# A minibinder for a DUF4878 domain-containing protein

The target was a DUF4878 domain-containing protein from unclassified Nitrospirota.

Target sequence: MKGLIIVLLICGSWWWFWGRADGAVKVIEAQLEAVGKRDYASAYDYLATKTKAAMTPAEFQERFEKNPVAMGRAKSQFWSRSIENDVATISGTIESLDTKQTKARYVLIKENDRWVIQSFSF

Starting binder: SFIREIIVYIIFNDPSPPELRRRLEELLRYMEERGAPPDGESTRRLRSIIEQVEELEEEGEPVSGRFEQEIIDFLVEALEEEQ

Predicted starting complex, target first:
Amino acid sequence: MKGLIIVLLICGSWWWFWGRADGAVKVIEAQLEAVGKRDYASAYDYLATKTKAAMTPAEFQERFEKNPVAMGRAKSQFWSRSIENDVATISGTIESLDTKQTKARYVLIKENDRWVIQSFSF
Amino acid sequence: SFIREIIVYIIFNDPSPPELRRRLEELLRYMEERGAPPDGESTRRLRSIIEQVEELEEEGEPVSGRFEQEIIDFLVEALEEEQ
Repeated sequence: MKGLIIVLLICGSWWWFWGRADGAVKVIEAQLEAVGKRDYASAYDYLATKTKAAMTPAEFQERFEKNPVAMGRAKSQFWSRSIENDVATISGTIESLDTKQTKARYVLIKENDRWVIQSFSF
Repeated sequence: SFIREIIVYIIFNDPSPPELRRRLEELLRYMEERGAPPDGESTRRLRSIIEQVEELEEEGEPVSGRFEQEIIDFLVEALEEEQ
């Protein structure tokens, strides 16, 4: 009995940490899906307001297209996830359709109860 | 704009503390060359940010997402004042 309770508490804590960031991971994946379809207008709309203040949709597209992930996401693994006061920091790897692996780090913030992308490095 | 390029640099590269410090010090020189008052609010905030980045560098700590948010907030405010 005690051994089972301890295992459930560890598993429950692990699911809690991963669940807190799941919404942010979904936003990352939605942006990458839009980029793969060449829908940079939709991809740009996932950016934080202040990030949009720094660059136009055309500049965003130009800079994004320099990276293999612009060919489209085949799969992604985000193994490092942390949240601090509505700021999510998410890291992992993205495999693009040309089979290249790219390390990625995202910072997302909440605006109007929605996760939006502040920064993203490949 | 010089300020805009620093914001874009941060957004796309997530620079380490030494990389970020160098760019912010360049910004401080740029502001001073354009006549920014050395005791002005923007100059004082930028120096405070640079000191905090230096502390992270000395401690071997990364730039947190929250601190990055503070830096981007400052830079966007500075960009809006420039325009």

All structures and effects described here were predicted by a model rather than measured, and real binding may differ.

## Binder helices 1 and 4

The mutant Phe12Gln was a poorer predicted binder than the starting design. In binder helix 1, Phe12 had rested against the target's Met55, Arg63 and Phe120. With glutamine the binder docked differently, and the new residue met the target's Val87 and hydrogen-bonded to its Asn85 backbone. A polar amide was probably a poor substitute on a largely hydrophobic patch.

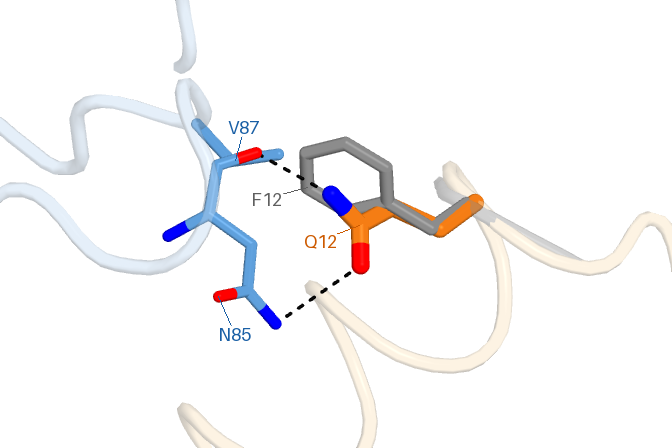
Phe12Gln near target Asn85 and Val87, with the old binder laid onto the new pose (old side chain gray, new orange, target residues blue). Each close-up shows one of several predicted models, with close polar atoms joined by dashes; the discussion ignores those that don't recur across predictions.

Ile10Thr+Arg66Lys+Asp73Glu left predicted binding essentially unchanged, and the starting design remained the current lead. Thr10 gave up a glancing contact with target Ser119. In helix 4, Lys66 settled against target Val87, while Glu73 still touched target Lys50 but lacked the aspartate's salt bridge. The effects were either small or offsetting.

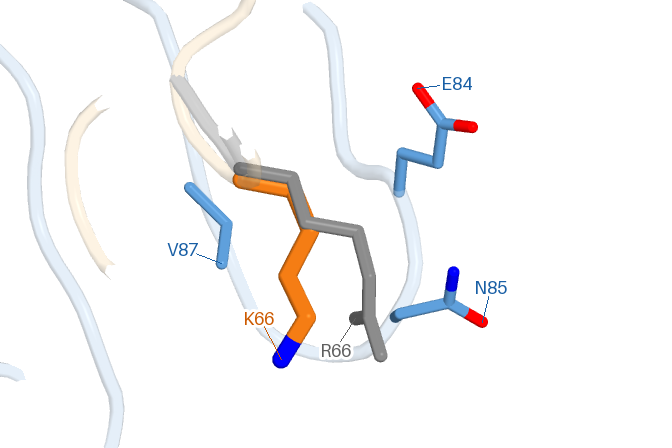
Arg66Lys beside target Glu84, Asn85 and Val87.

Arg4Glu was predicted to diminish binding sharply. From helix 1, the arginine had lain against target Ala54 and hydrogen-bonded to its backbone, whereas glutamate only grazed target Ala53 and Ala54. A carboxylate cannot donate a hydrogen bond to a backbone carbonyl, and the target's nearby Glu59 may also have repelled it.

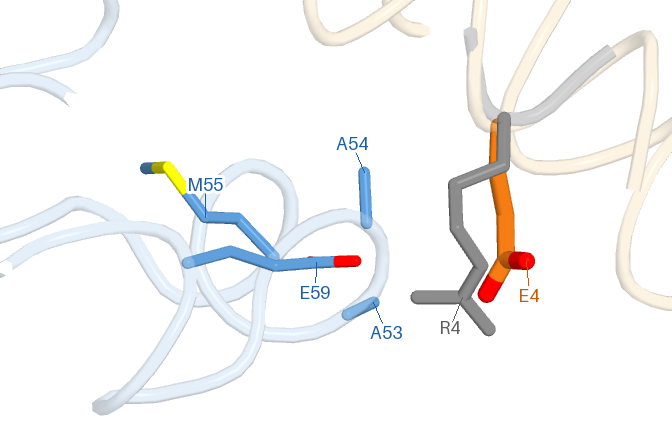
Arg4Glu with target Ala53, Ala54, Met55 and Glu59.

Asp73Ser was a better predicted binder and became the current lead. Serine stayed against target Lys50, exchanging the salt bridge for a hydrogen bond, and binder Val8 gained contact with target Ala54. Exposed salt bridges often contribute little, and the smaller residue may have let the helices seat more comfortably.

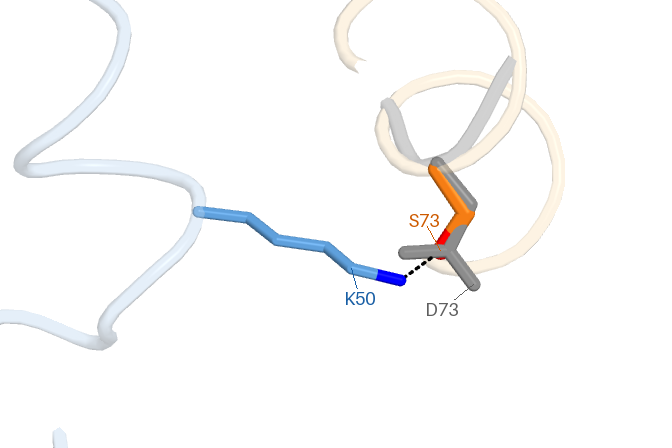
Asp73Ser next to target Lys50.

## Around the target's Ala54, Asn85 and Arg105

With Val8Gln+Glu68Leu+Val76Thr, predicted binding was greatly reduced. In the current lead, Glu68 of helix 4 formed a salt bridge with target Arg105 and hydrogen bonds with target Gln118 and Ser119, none of which leucine could make. Gln8 replaced packing on the target's Ala54 and Arg63 with hydrogen bonds to its Ala54 backbone and Glu59, and Thr76 stayed against its Lys50. Losing the Glu68 network was a plausible cause, although the mutations were not separated.

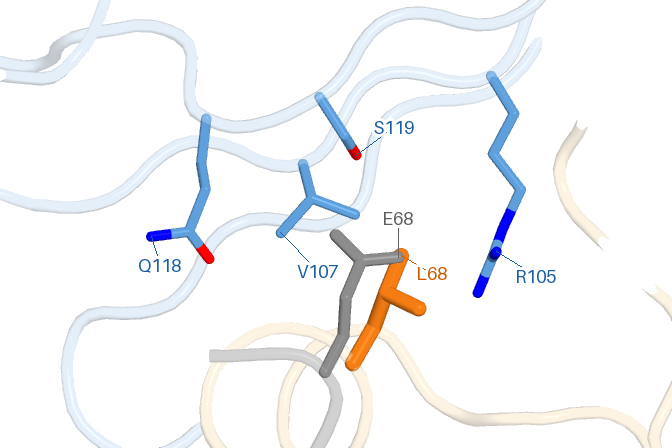
Glu68Leu among target Arg105, Val107, Gln118 and Ser119.

Arg66Gln was predicted to be neutral and was not kept. The arginine had merely brushed target Val87, while glutamine lay against target Asn85 and hydrogen-bonded to it. Binder Val8 meanwhile lost contact with target Ala54. An added hydrogen bond brought no evident net gain.

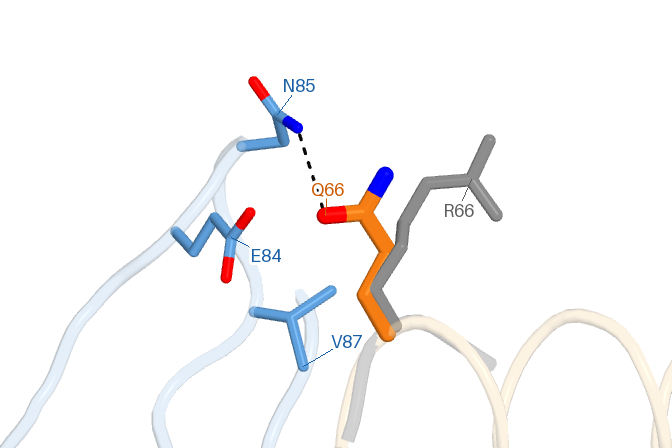
Arg66Gln beside target Glu84, Asn85 and Val87.

Arg4Met+Ile11Lys+Gly65Tyr was a far poorer predicted binder. The model could not place it reliably, so only the former contacts offered clues. Methionine could not reproduce the polar bonds of Arg4, which by now included a salt bridge to target Glu59. Ile11 had nestled against the target's Thr51, Met55, Ser119 and Phe120, an unpromising site for a charge. Gly65 in helix 4 had lain near the target's strands, perhaps with no room for tyrosine. Any of these changes could have been responsible.

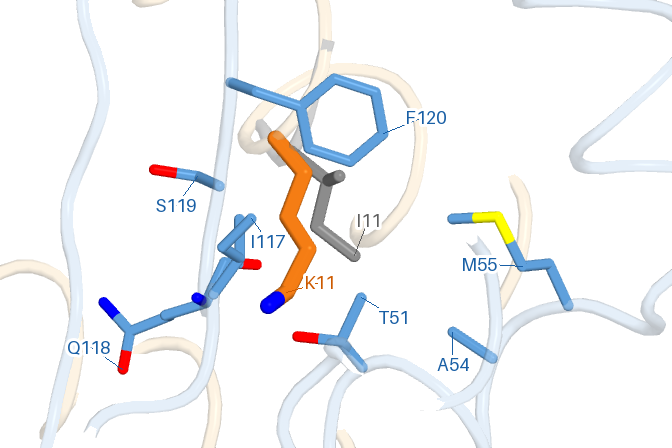
Ile11Lys, with the mutant laid onto the earlier design's pose, near target Thr51, Met55, Ser119 and Phe120.

Predicted binding was about the same with Asp14Asn, so the current lead stood. This residue, in the loop after helix 1, still lay against target Arg105, with a hydrogen bond in place of the salt bridge. Its negative charge appeared dispensable.

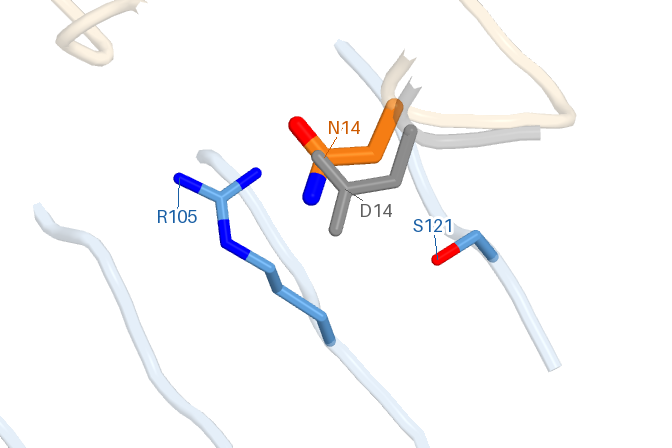
Asp14Asn with target Arg105 and Ser121.

Arg4Lys+Glu68Gln+Val76Met was predicted to be strongly deleterious. Lys4 preserved the bonds to the target's Ala54 backbone and Glu59, but it no longer packed against Ala54, and neither did binder Ile7 or Val8. Gln68 kept the hydrogen bonds to target Gln118 and Ser119 without the salt bridge to target Arg105. Met76 shifted from the target's Lys50 to its Ala53 and Ala54, possibly crowding helix 1. Chemically modest substitutions thus proved costly together, with no single one identifiable as the cause.

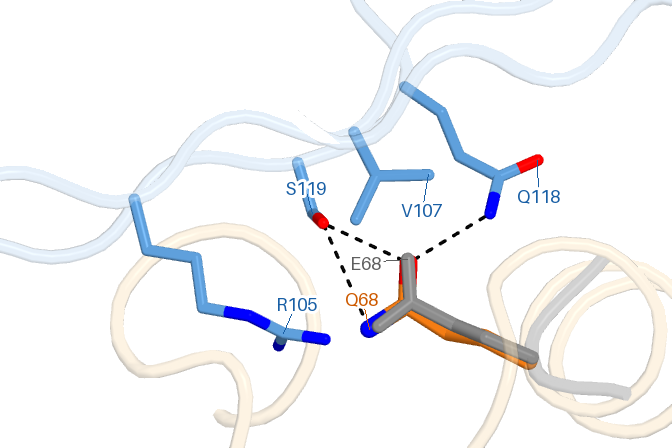
Glu68Gln among target Arg105, Val107, Gln118 and Ser119.

## Binder position 12 and the start of helix 4

Phe12Leu was predicted to boost binding, and this mutant became the current lead. Leucine retained the packing against target Met55, Arg63 and Phe120 and added a backbone hydrogen bond to that arginine, although binder Val8, Ile11 and Gln69 each lost some contact. Unlike glutamine, it kept the position hydrophobic, and its smaller size may have allowed a closer fit.

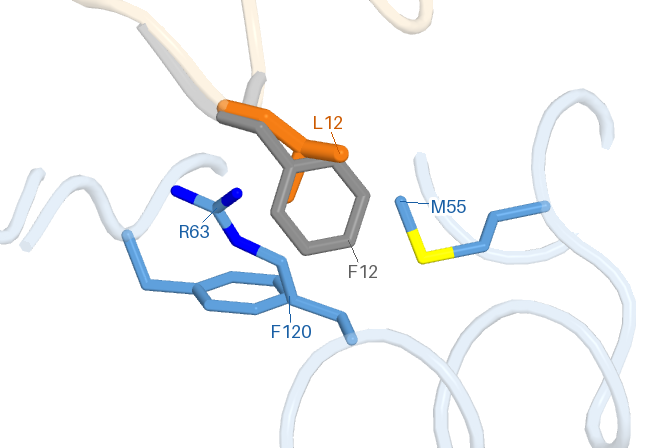
Phe12Leu against target Met55, Arg63 and Phe120.

Arg66Glu made no appreciable difference to predicted binding and was not adopted. Like the arginine in the current lead, glutamate touched target Asn85. It added a hydrogen bond there but brought its negative charge close to target Glu84. The two effects may have cancelled, or both may have been minor.

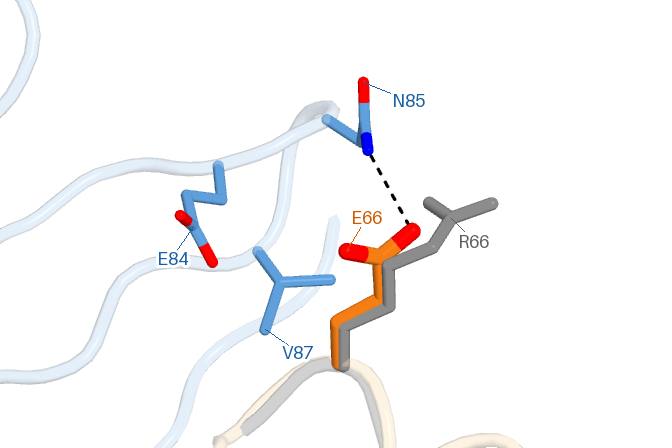
Arg66Glu beside target Glu84, Asn85 and Val87.

Glu68Asn reduced predicted binding. The shorter, neutral side chain still hydrogen-bonded to target Ser119 but lost the links to target Arg105 and Gln118. New contacts from binder Arg66 and Gln69 evidently did not compensate, suggesting that the glutamate's reach, charge or both mattered.

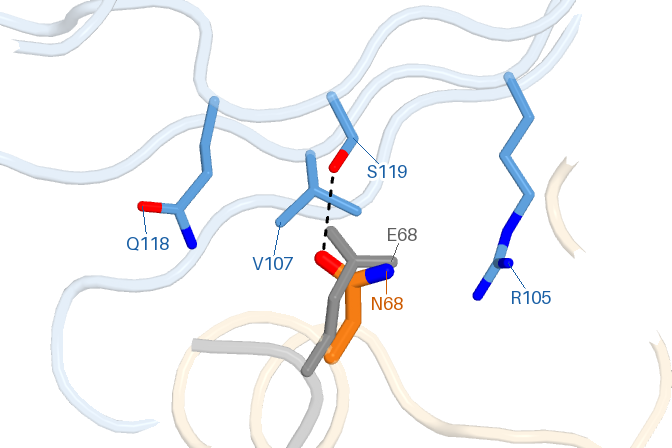
Glu68Asn among target Arg105, Val107, Gln118 and Ser119.

The mutant Arg66Ile was neither a better nor a poorer predicted binder, and the current lead was retained. Isoleucine spread across target Glu84, Asn85 and Val87, where arginine had packed only on Asn85. With basic, acidic, amide and hydrophobic side chains faring alike, this position appeared to contribute little.

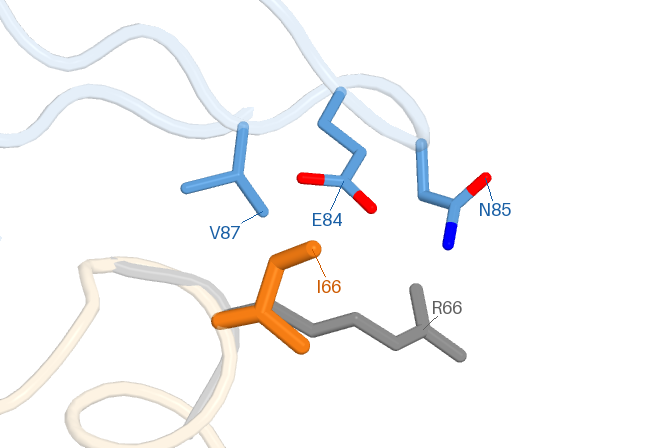
Arg66Ile beside target Glu84, Asn85 and Val87.

Glu68Ser was predicted to be deleterious. Serine scarcely reached target Gln118 and made none of the glutamate's polar bonds. Binder Arg66 and Gln69 again picked up contacts without making good the loss, which supported a need for a long acidic side chain at position 68.

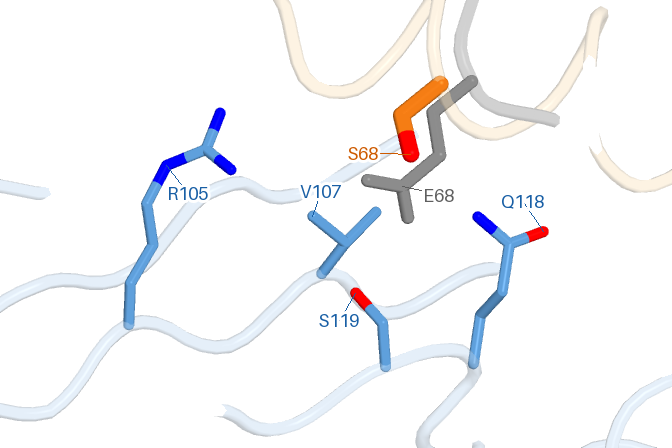
Glu68Ser among target Arg105, Val107, Gln118 and Ser119.

## Around the target's Lys50, Ile109 and Arg63

Predicted binding was improved by Asp14Asn+Glu77Asp+Leu79Tyr, and all three mutations passed into the current lead. Asn14 again hydrogen-bonded to target Arg105. In helix 4, Asp77 formed a salt bridge with target Lys50, where the glutamate had made no lasting contact, while Tyr79, like the leucine, only skimmed target Ala53. Binder Ile11 also regained contact with target Met55. Since Asp14Asn alone had been neutral in an earlier lead, the new salt bridge was a plausible contributor, but it was never tested on its own.

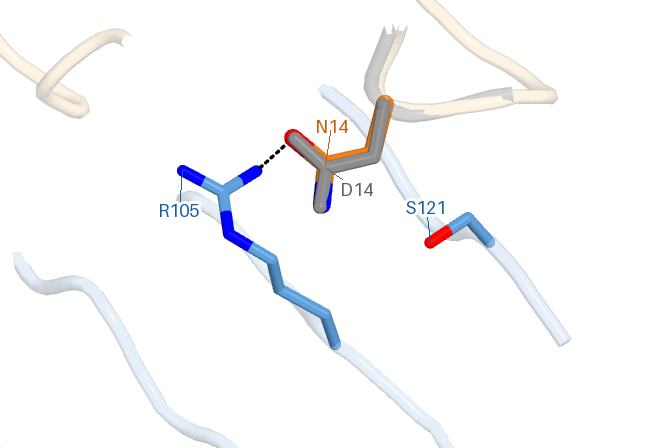
Asp14Asn with target Arg105 and Ser121.

Gln69Arg had a neutral predicted effect and was not carried forward. From helix 4, arginine kept the glutamine's contact with target Ile109 but not that with target Gln118. The added charge found no partner, and the lost contact seemed to matter little.

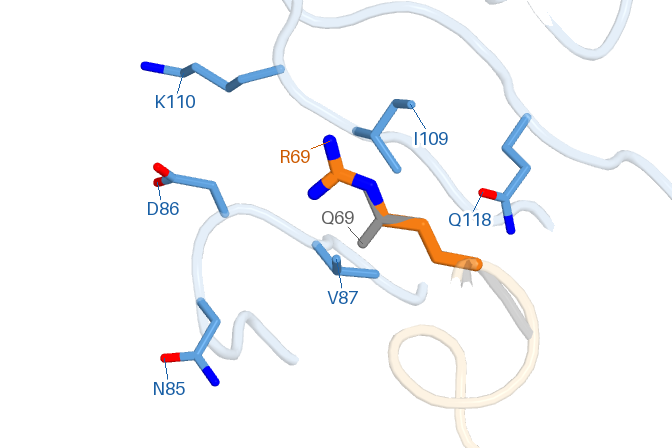
Gln69Arg near target Val87, Ile109 and Gln118.

Leu12Asn was predicted to diminish binding severely. Asparagine hydrogen-bonded to the target's Arg63 but abandoned its Met55 and Phe120. Binder Ile11 also lost its packing on target Phe120, and binder Glu68 its salt bridge to target Arg105, while binder Asn14 gained hydrogen bonds to target Ser119 and Ser121. As with glutamine at position 12, new polar bonds apparently could not replace hydrophobic packing.

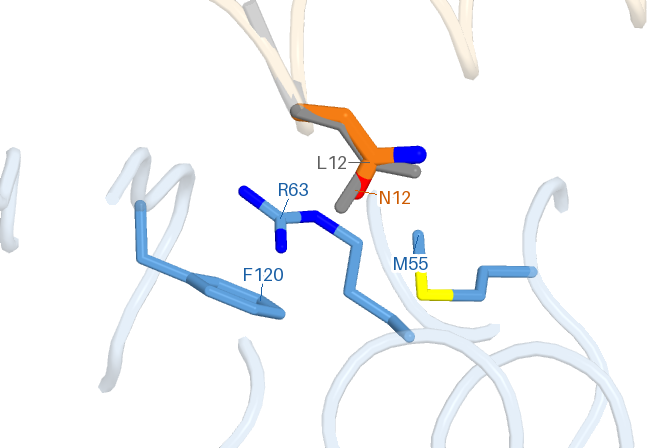
Leu12Asn with target Met55, Arg63 and Phe120.

## What the target asked of a binder

The best design combined Phe12Leu+Asp14Asn+Asp73Ser+Glu77Asp+Leu79Tyr. It was a far better predicted binder than the starting design, and its interface was modelled with confidence.

Final binder: SFIREIIVYIILNNPSPPELRRRLEELLRYMEERGAPPDGESTRRLRSIIEQVEELEEEGEPVSGRFEQEIISFLVDAYEEEQ

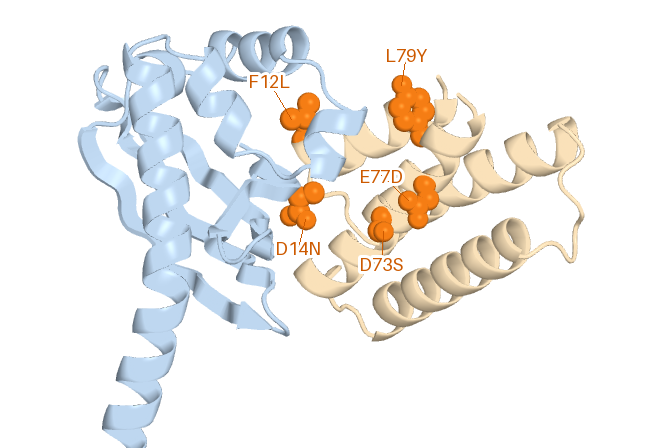
The whole final complex, with the target pale blue, the binder pale orange and side chains that differ from the start as orange spheres.

In helix 1, the predictions favored hydrophobic residues against the target's Met55 and Phe120. Leucine did better than phenylalanine at binder position 12, and the neighboring Ile11, changed only in combination, added packing and a backbone hydrogen bond to target Phe120. Arginine suited position 4, where it engaged the target's Ala54 and Glu59.

In helix 4, they favored glutamate at position 68, linking the target's Arg105, Gln118 and Ser119. Near target Lys50, serine was preferred to aspartate at position 73, and aspartate at 77 may have helped. Binder positions 14, 66 and 69 tolerated the substitutions tried, even when these altered the charge.

The changes to avoid were a polar amide at position 12, an acidic residue at 4 and a short, neutral residue at 68. Extra hydrogen bonds did not rescue predicted binding when hydrophobic packing at position 12 was lost.